# Shaping a minibinder against a head-to-tail adaptor

The target was a head-to-tail adaptor from unclassified Caudoviricetes.

Target sequence, possibly a single domain: MHYFPNHVVTVVEAEIAAIKSTLARPEGEDVSRMARQRAASMLTRGEIESHEYPSAVIGQARDLLIEDRRKGGPAWCVFRQEWRVRVLQA

Starting binder: MSENEKKKEEIYRDIKELFKMMKKIVKEGKLSLDELEELFEEQGLIGAMISVMFFMILYENNPDAEVSEETLKELRESVAKLRKVLEAVLKR

Predicted starting complex, target first:
Amino acid sequence: MHYFPNHVVTVVEAEIAAIKSTLARPEGEDVSRMARQRAASMLTRGEIESHEYPSAVIGQARDLLIEDRRKGGPAWCVFRQEWRVRVLQA
Amino acid sequence: MSENEKKKEEIYRDIKELFKMMKKIVKEGKLSLDELEELFEEQGLIGAMISVMFFMILYENNPDAEVSEETLKELRESVAKLRKVLEAVLKR
Repeated sequence: MHYFPNHVVTVVEAEIAAIKSTLARPEGEDVSRMARQRAASMLTRGEIESHEYPSAVIGQARDLLIEDRRKGGPAWCVFRQEWRVRVLQA
Repeated sequence: MSENEKKKEEIYRDIKELFKMMKKIVKEGKLSLDELEELFEEQGLIGAMISVMFFMILYENNPDAEVSEETLKELRESVAKLRKVLEAVLKR
């Protein structure tokens, strides 16, 4: 992990918790880890600044779920089931 | 309440309304859940669907969590796009 100011760390952890809570399974840990790795690579390459890292993590997590959906993958299946439950219980 | 906290609460209430609209569409038989997902894909809105789900769950579990202004702006745009599609289905 790159060194970040405390404010940035707090925002990143809250956004990561949202990803993990949404998926609630090992699949959520994998998406979160990969999203953080992708966003860290963007930071290293200078594609984003430190203050953009939290939103980049969320964006990468979203893109990872979309990619997983195209493969019929397990992370999407967990997410989709949670979405269906929340619609029916609204 | 800070401006950030007011925006989060407003967006959360908007998202709850979107879910009630989706439930109504399904209960009235206008679309199945599978057909609704397919419609979102056709409209390029799977990303918006994911974003509102992430936020709804974040807010429910941690309403005090700080959310960047950029993320709040993107969430409002996602809500608006989803609402437009859902309103159109409900008018069928």

All structures and effects described here were computed, and none was confirmed by experiment.

## Around the target's C-terminal helix

The first mutant of the binder was K23E/L36R. K23 had rested against target V87, L88 and A90, hydrogen-bonding to the A90 backbone, while L36 touched target W83. Predicted affinity decreased sharply, and the starting design remained the reference. The binder adopted a different pose, with E23 beside target V11 and R36 pairing with target E15 while still touching W83. Either change of charge could have unsettled the original arrangement.

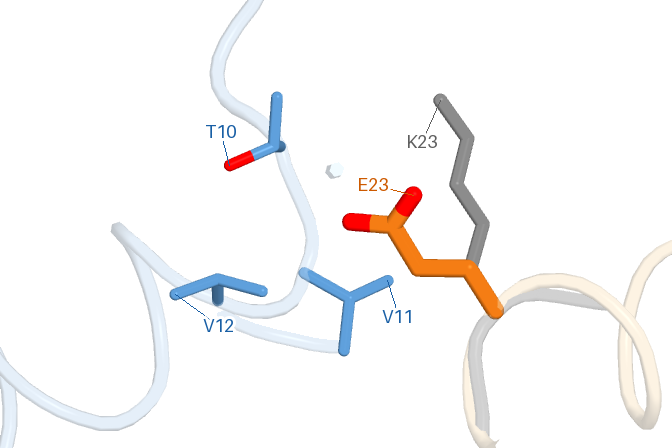
K23E near target T10, V11 and V12, with the old binder laid onto the new pose (old side chain gray, new orange, target residues blue). Throughout, dashed lines are the polar contacts of just the one model drawn; a bond that most other predictions lack is treated as absent in the text.

L36N/E41N replaced the leucine on target W83 and a glutamate salt-bridged to target R69. This mutant ranked far worse and could not be placed reliably on the target. Giving up both a nonpolar contact and a charge pair may have been responsible.

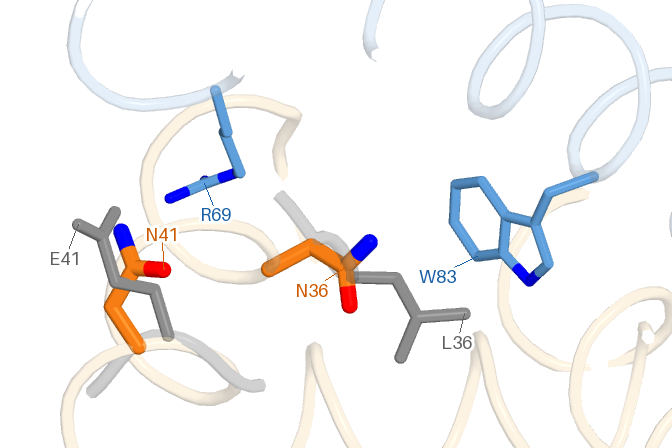
L36N/E41N laid onto the earlier pose, beside target R69 and W83.

## Between the target's two ends

In I57T/E66P, the old isoleucine on binder helix 3 had touched target S21, T22 and R86, and the glutamate in the following loop had touched target V11. Predicted affinity increased, making this the new reference. T57 lay against target A18 and S21 and hydrogen-bonded to T22, while P66 covered target T10 and V11. A hydroxyl plausibly suited the small polar neighbors, and proline may have stiffened the loop, but neither swap was tested alone.

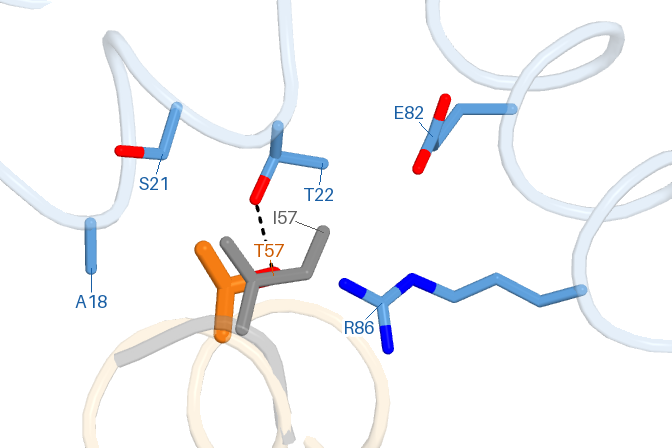
I57T among target A18, S21, T22, E82 and R86.

K23Y/G47E changed the lysine on target V87, L88 and A90, along with a glycine that only grazed target R62 and I66. The result was a poorer predicted binder. E47 gained a salt bridge to R62, and Y23 kept V87 and L88 but lost A90. The missing backbone hydrogen bond, or crowding where glycine had left room, may have outweighed the new charge pair.

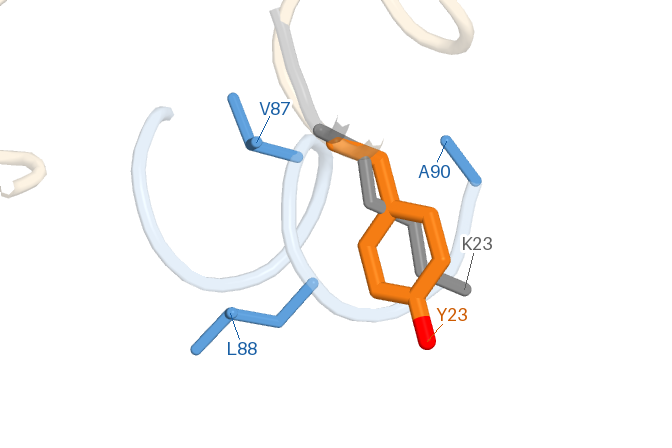
K23Y beside target V87, L88 and A90.

M22Q altered a helix 1 methionine that leaned on target W83 and V87. The swap was predicted to be beneficial and joined I57T/E66P in the reference. Q22 retained V87 and hydrogen-bonded to W83. Glutamine has about the reach of methionine, and its amide probably gave the tryptophan's ring NH a partner.

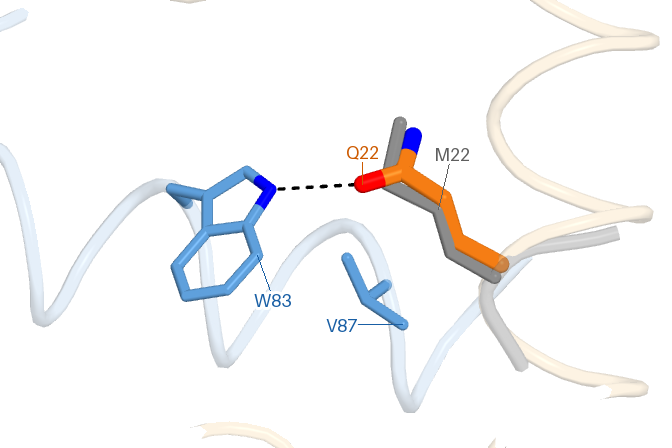
M22Q beside target W83 and V87.

## The tryptophans and their neighboring arginines

Q22V/E41M exchanged that glutamine and the glutamate paired with target R69. Predicted affinity was essentially unchanged, and the reference was kept. V22 touched target V87 and M41 lay along R69, with neither polar bond remaining. Those bonds therefore seemed dispensable in this combination, although one swap could have offset the other.

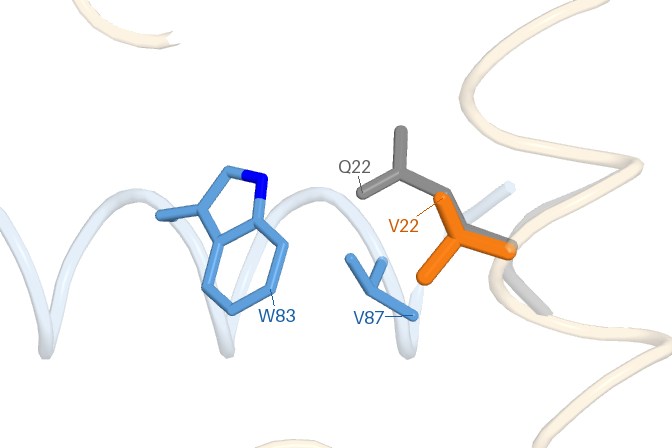
Q22V beside target W83 and V87.

E41W/I46Y put aromatic rings at two positions that had contacted target R69, with I46 also touching target W76. The mutant ranked level with the reference and was not retained. W41 spread over target I66, R69 and R70, while Y46 added target F79 and a hydrogen bond to W76. Binder M49 and I50 lost their hold on W76, suggesting that the larger rings merely traded one set of contacts for another.

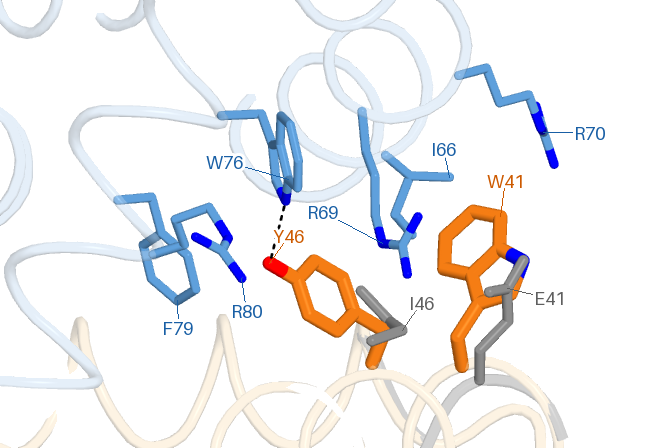
E41W/I46Y among target I66, R69, R70, W76 and F79.

L33I reshaped a helix 2 side chain that met target W83, R84, V87 and L88. It was predicted to be neutral and was set aside. I33 reached only R84 and L88, but binder F40 picked up W83 and E37 hydrogen-bonded to target W76, perhaps in compensation.

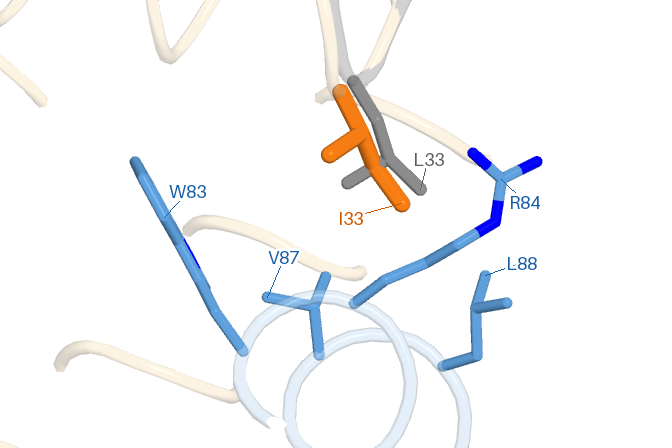
L33I beside target W83, R84, V87 and L88.

## The face of binder helix 3

T57I/L58I restored isoleucine in place of the threonine bonded to target T22, and changed a leucine lying on target A14, E15 and A18. By the model, this mutant was far less likely to bind. Binder I57 touched only target R86, and binder I58 met E15 and the target's own I58. Binder F54 also lost target T22, so the pair of swaps seemed to loosen the fit against the target's N-terminal helix.

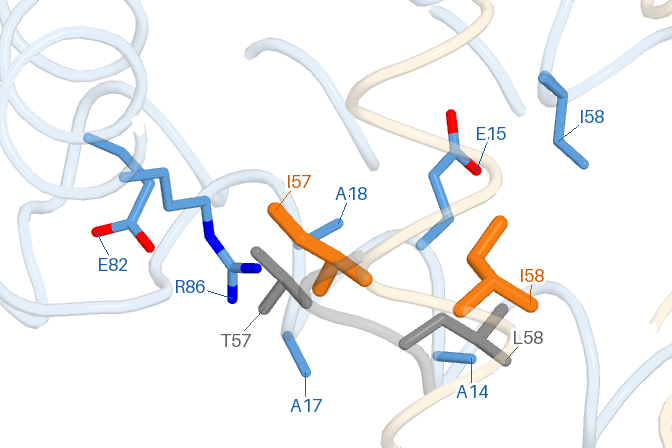
T57I/L58I among target A14, E15, A18, I58 and R86.

I50P replaced an isoleucine nestled among target R62, L65, W76 and F79. A large decrease in predicted affinity followed. P50 still touched all four, but binder L33, L36 and E37 lost target W83. Proline lacks the backbone NH that a helix uses for hydrogen bonding, so it may have distorted helix 3 and shifted its neighbor.

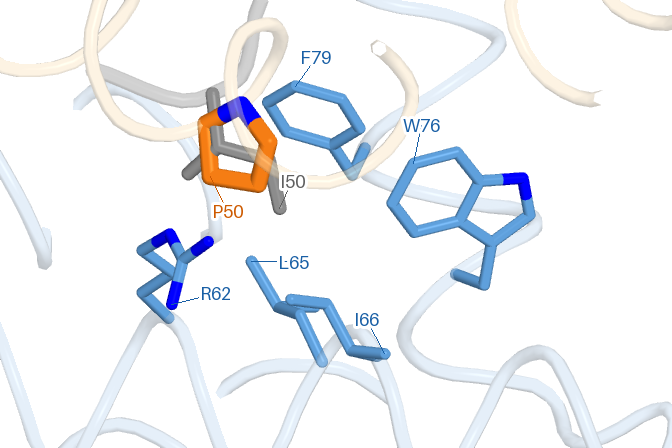
I50P among target R62, L65, W76 and F79.

M53N/K73A changed a methionine spanning target F79, E82, W83 and R86, plus a helix 4 lysine with no lasting target contact. The ranking hardly moved, and the reference stood. N53 kept only F79. The contacts did not explain why so much packing could be spared.

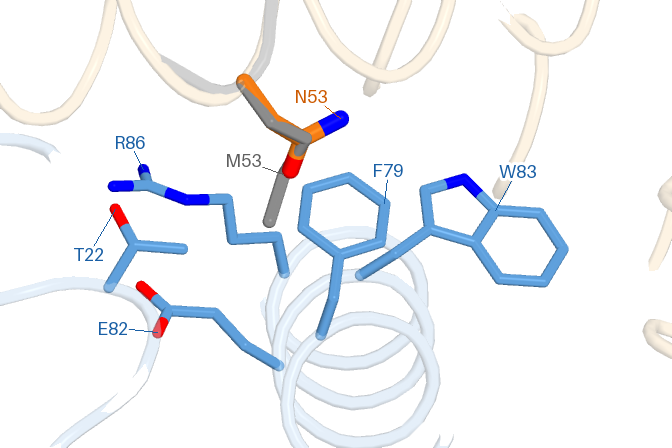
M53N among target F79, E82, W83 and R86.

## Across binder helices 2 and 3

L33M returned to the leucine on target W83, R84, V87 and L88. The mutant was about as good a predicted binder as the reference, which stayed in place. M33 held all of these but L88. Together with L33I, this suggested that the position accepted nonpolar side chains of several shapes.

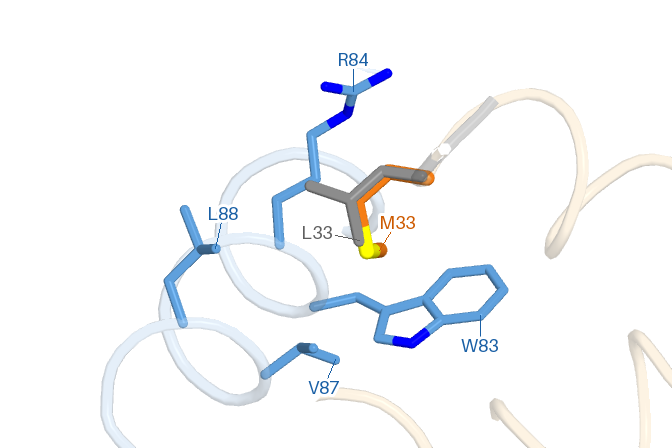
L33M beside target W83, R84, V87 and L88.

In E37Q/I50L, the glutamate had bridged target R69 and R80 and touched W83, while the isoleucine had met target R62, L65, W76 and F79. The pair was predicted to be strongly deleterious. Q37 hydrogen-bonded to target R80 and R84, and L50 kept its partners and added target I66. Losing a negative charge between arginines was a plausible cause, though leucine's different branching could also have mattered.

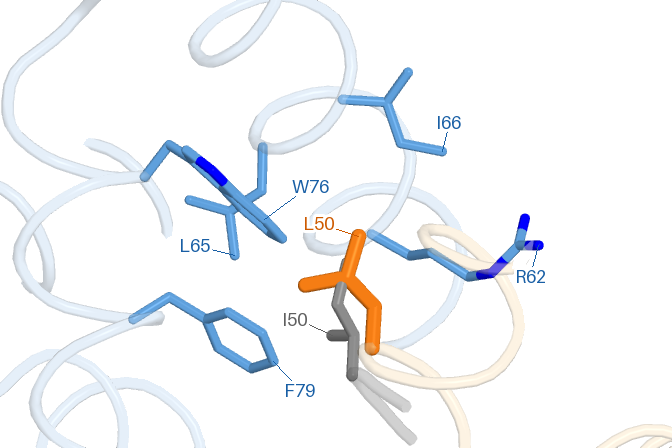
I50L among target R62, L65, I66, W76 and F79.

I46Q placed an amide where isoleucine had rested on target R69 and W76. Predicted affinity held steady, and the swap was not carried forward. Q46 only brushed target I66, R69 and W76, implying that close packing here was not essential.

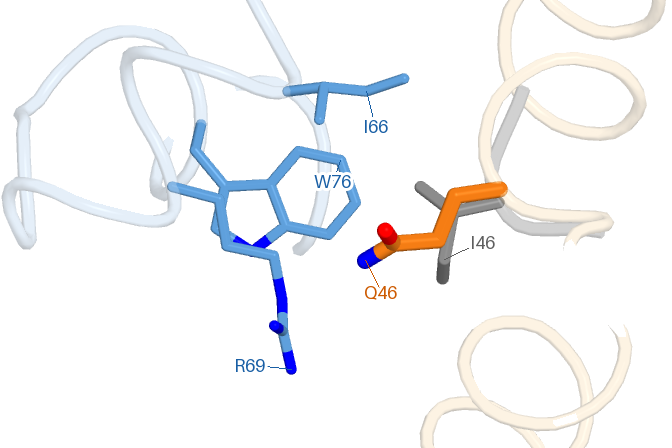
I46Q near target I66, R69 and W76.

E41L/I50T changed the glutamate paired with target R69 and the isoleucine among target R62, L65, W76 and F79. It ranked far worse, and no dependable pose emerged. Because other mutants had tolerated nonpolar residues at 41, the likelier cause was the small, polar threonine in a largely hydrophobic site, although that swap was not isolated.

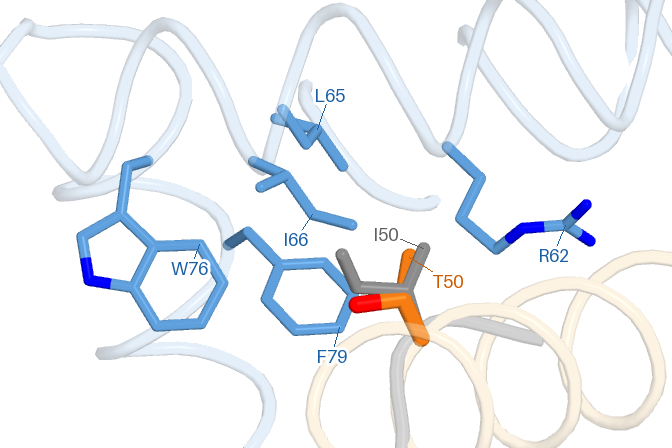
I50T laid onto the earlier pose, among target R62, L65, W76 and F79.

## The charged rim

D34W substituted tryptophan for an aspartate salt-bridged to target R80 and R84. Predicted affinity decreased. W34 lay against R80 alone, and binder L33, L36 and E37 lost target W83. The bulky, neutral ring probably could not replace the charge pairs and may have displaced helix 2.

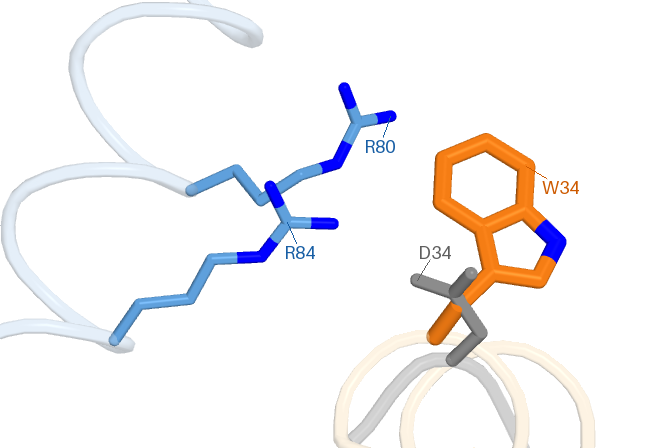
D34W beside target R80 and R84.

E60L replaced the helix 3 glutamate paired with target R86. The swap was predicted to be neutral and was not adopted. L60 made no persistent target contact, but R86 hydrogen-bonded to the backbone of binder M53, which may have made up for the salt bridge.

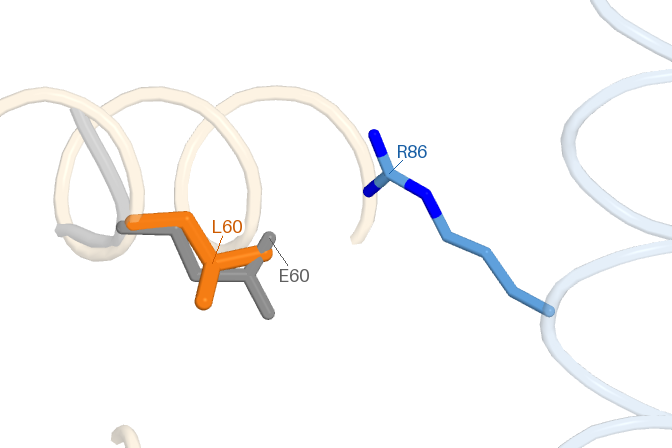
E60L near target R86.

E70L removed a helix 4 negative charge that sat close to another on target E52. This mutant ranked about the same, leaving the reference unchanged. L70 touched target S55, and binder E74 hydrogen-bonded to that serine. Both the old repulsion and the new contacts were presumably minor.

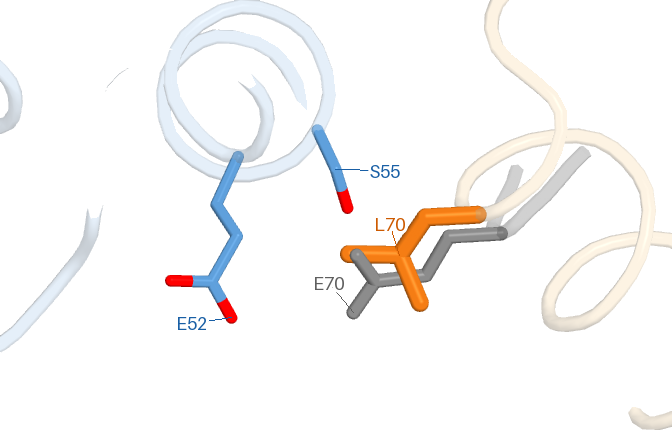
E70L near target E52 and S55.

## The interface as a whole

The best design carried M22Q/I57T/E66P and ranked far better than the start, with a confidently predicted interface.

Its sequence: MSENEKKKEEIYRDIKELFKMQKKIVKEGKLSLDELEELFEEQGLIGAMISVMFFMTLYENNPDAPVSEETLKELRESVAKLRKVLEAVLKR

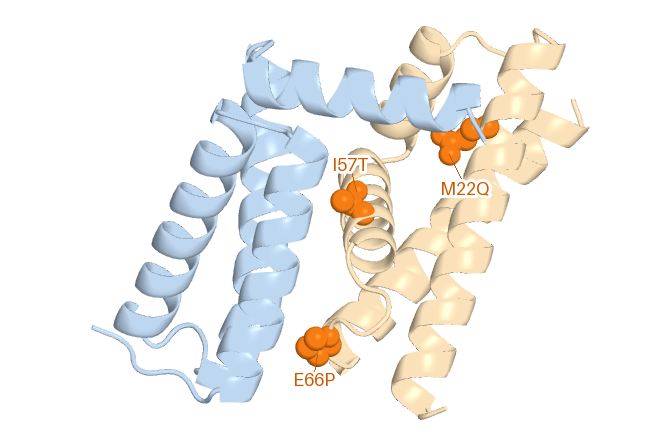
The final complex, with the target pale blue, the binder pale orange and side chains that differ from the start as orange spheres.

The predictions favored a hydrophobic center, with binder I50 against target L65, W76 and F79, flanked by acidic D34 and E37 facing the target's arginines. They also favored glutamine at 22 beside target W83, and threonine at 57 together with proline at 66 along the target's N-terminal helix. Binder position 33 accepted other nonpolar residues, and 41, 46, 53, 60 and 70 each tolerated at least one swap without gain.

The changes to avoid, by the model, were proline at 50 within helix 3 and a bulky neutral ring in place of D34. Every mutant that altered binder K23, L36, E37, G47 or L58 also ranked worse, as did those with leucine or threonine at 50. These swaps all came in pairs, so their individual costs remained uncertain, but the predictions favored leaving those residues as they were.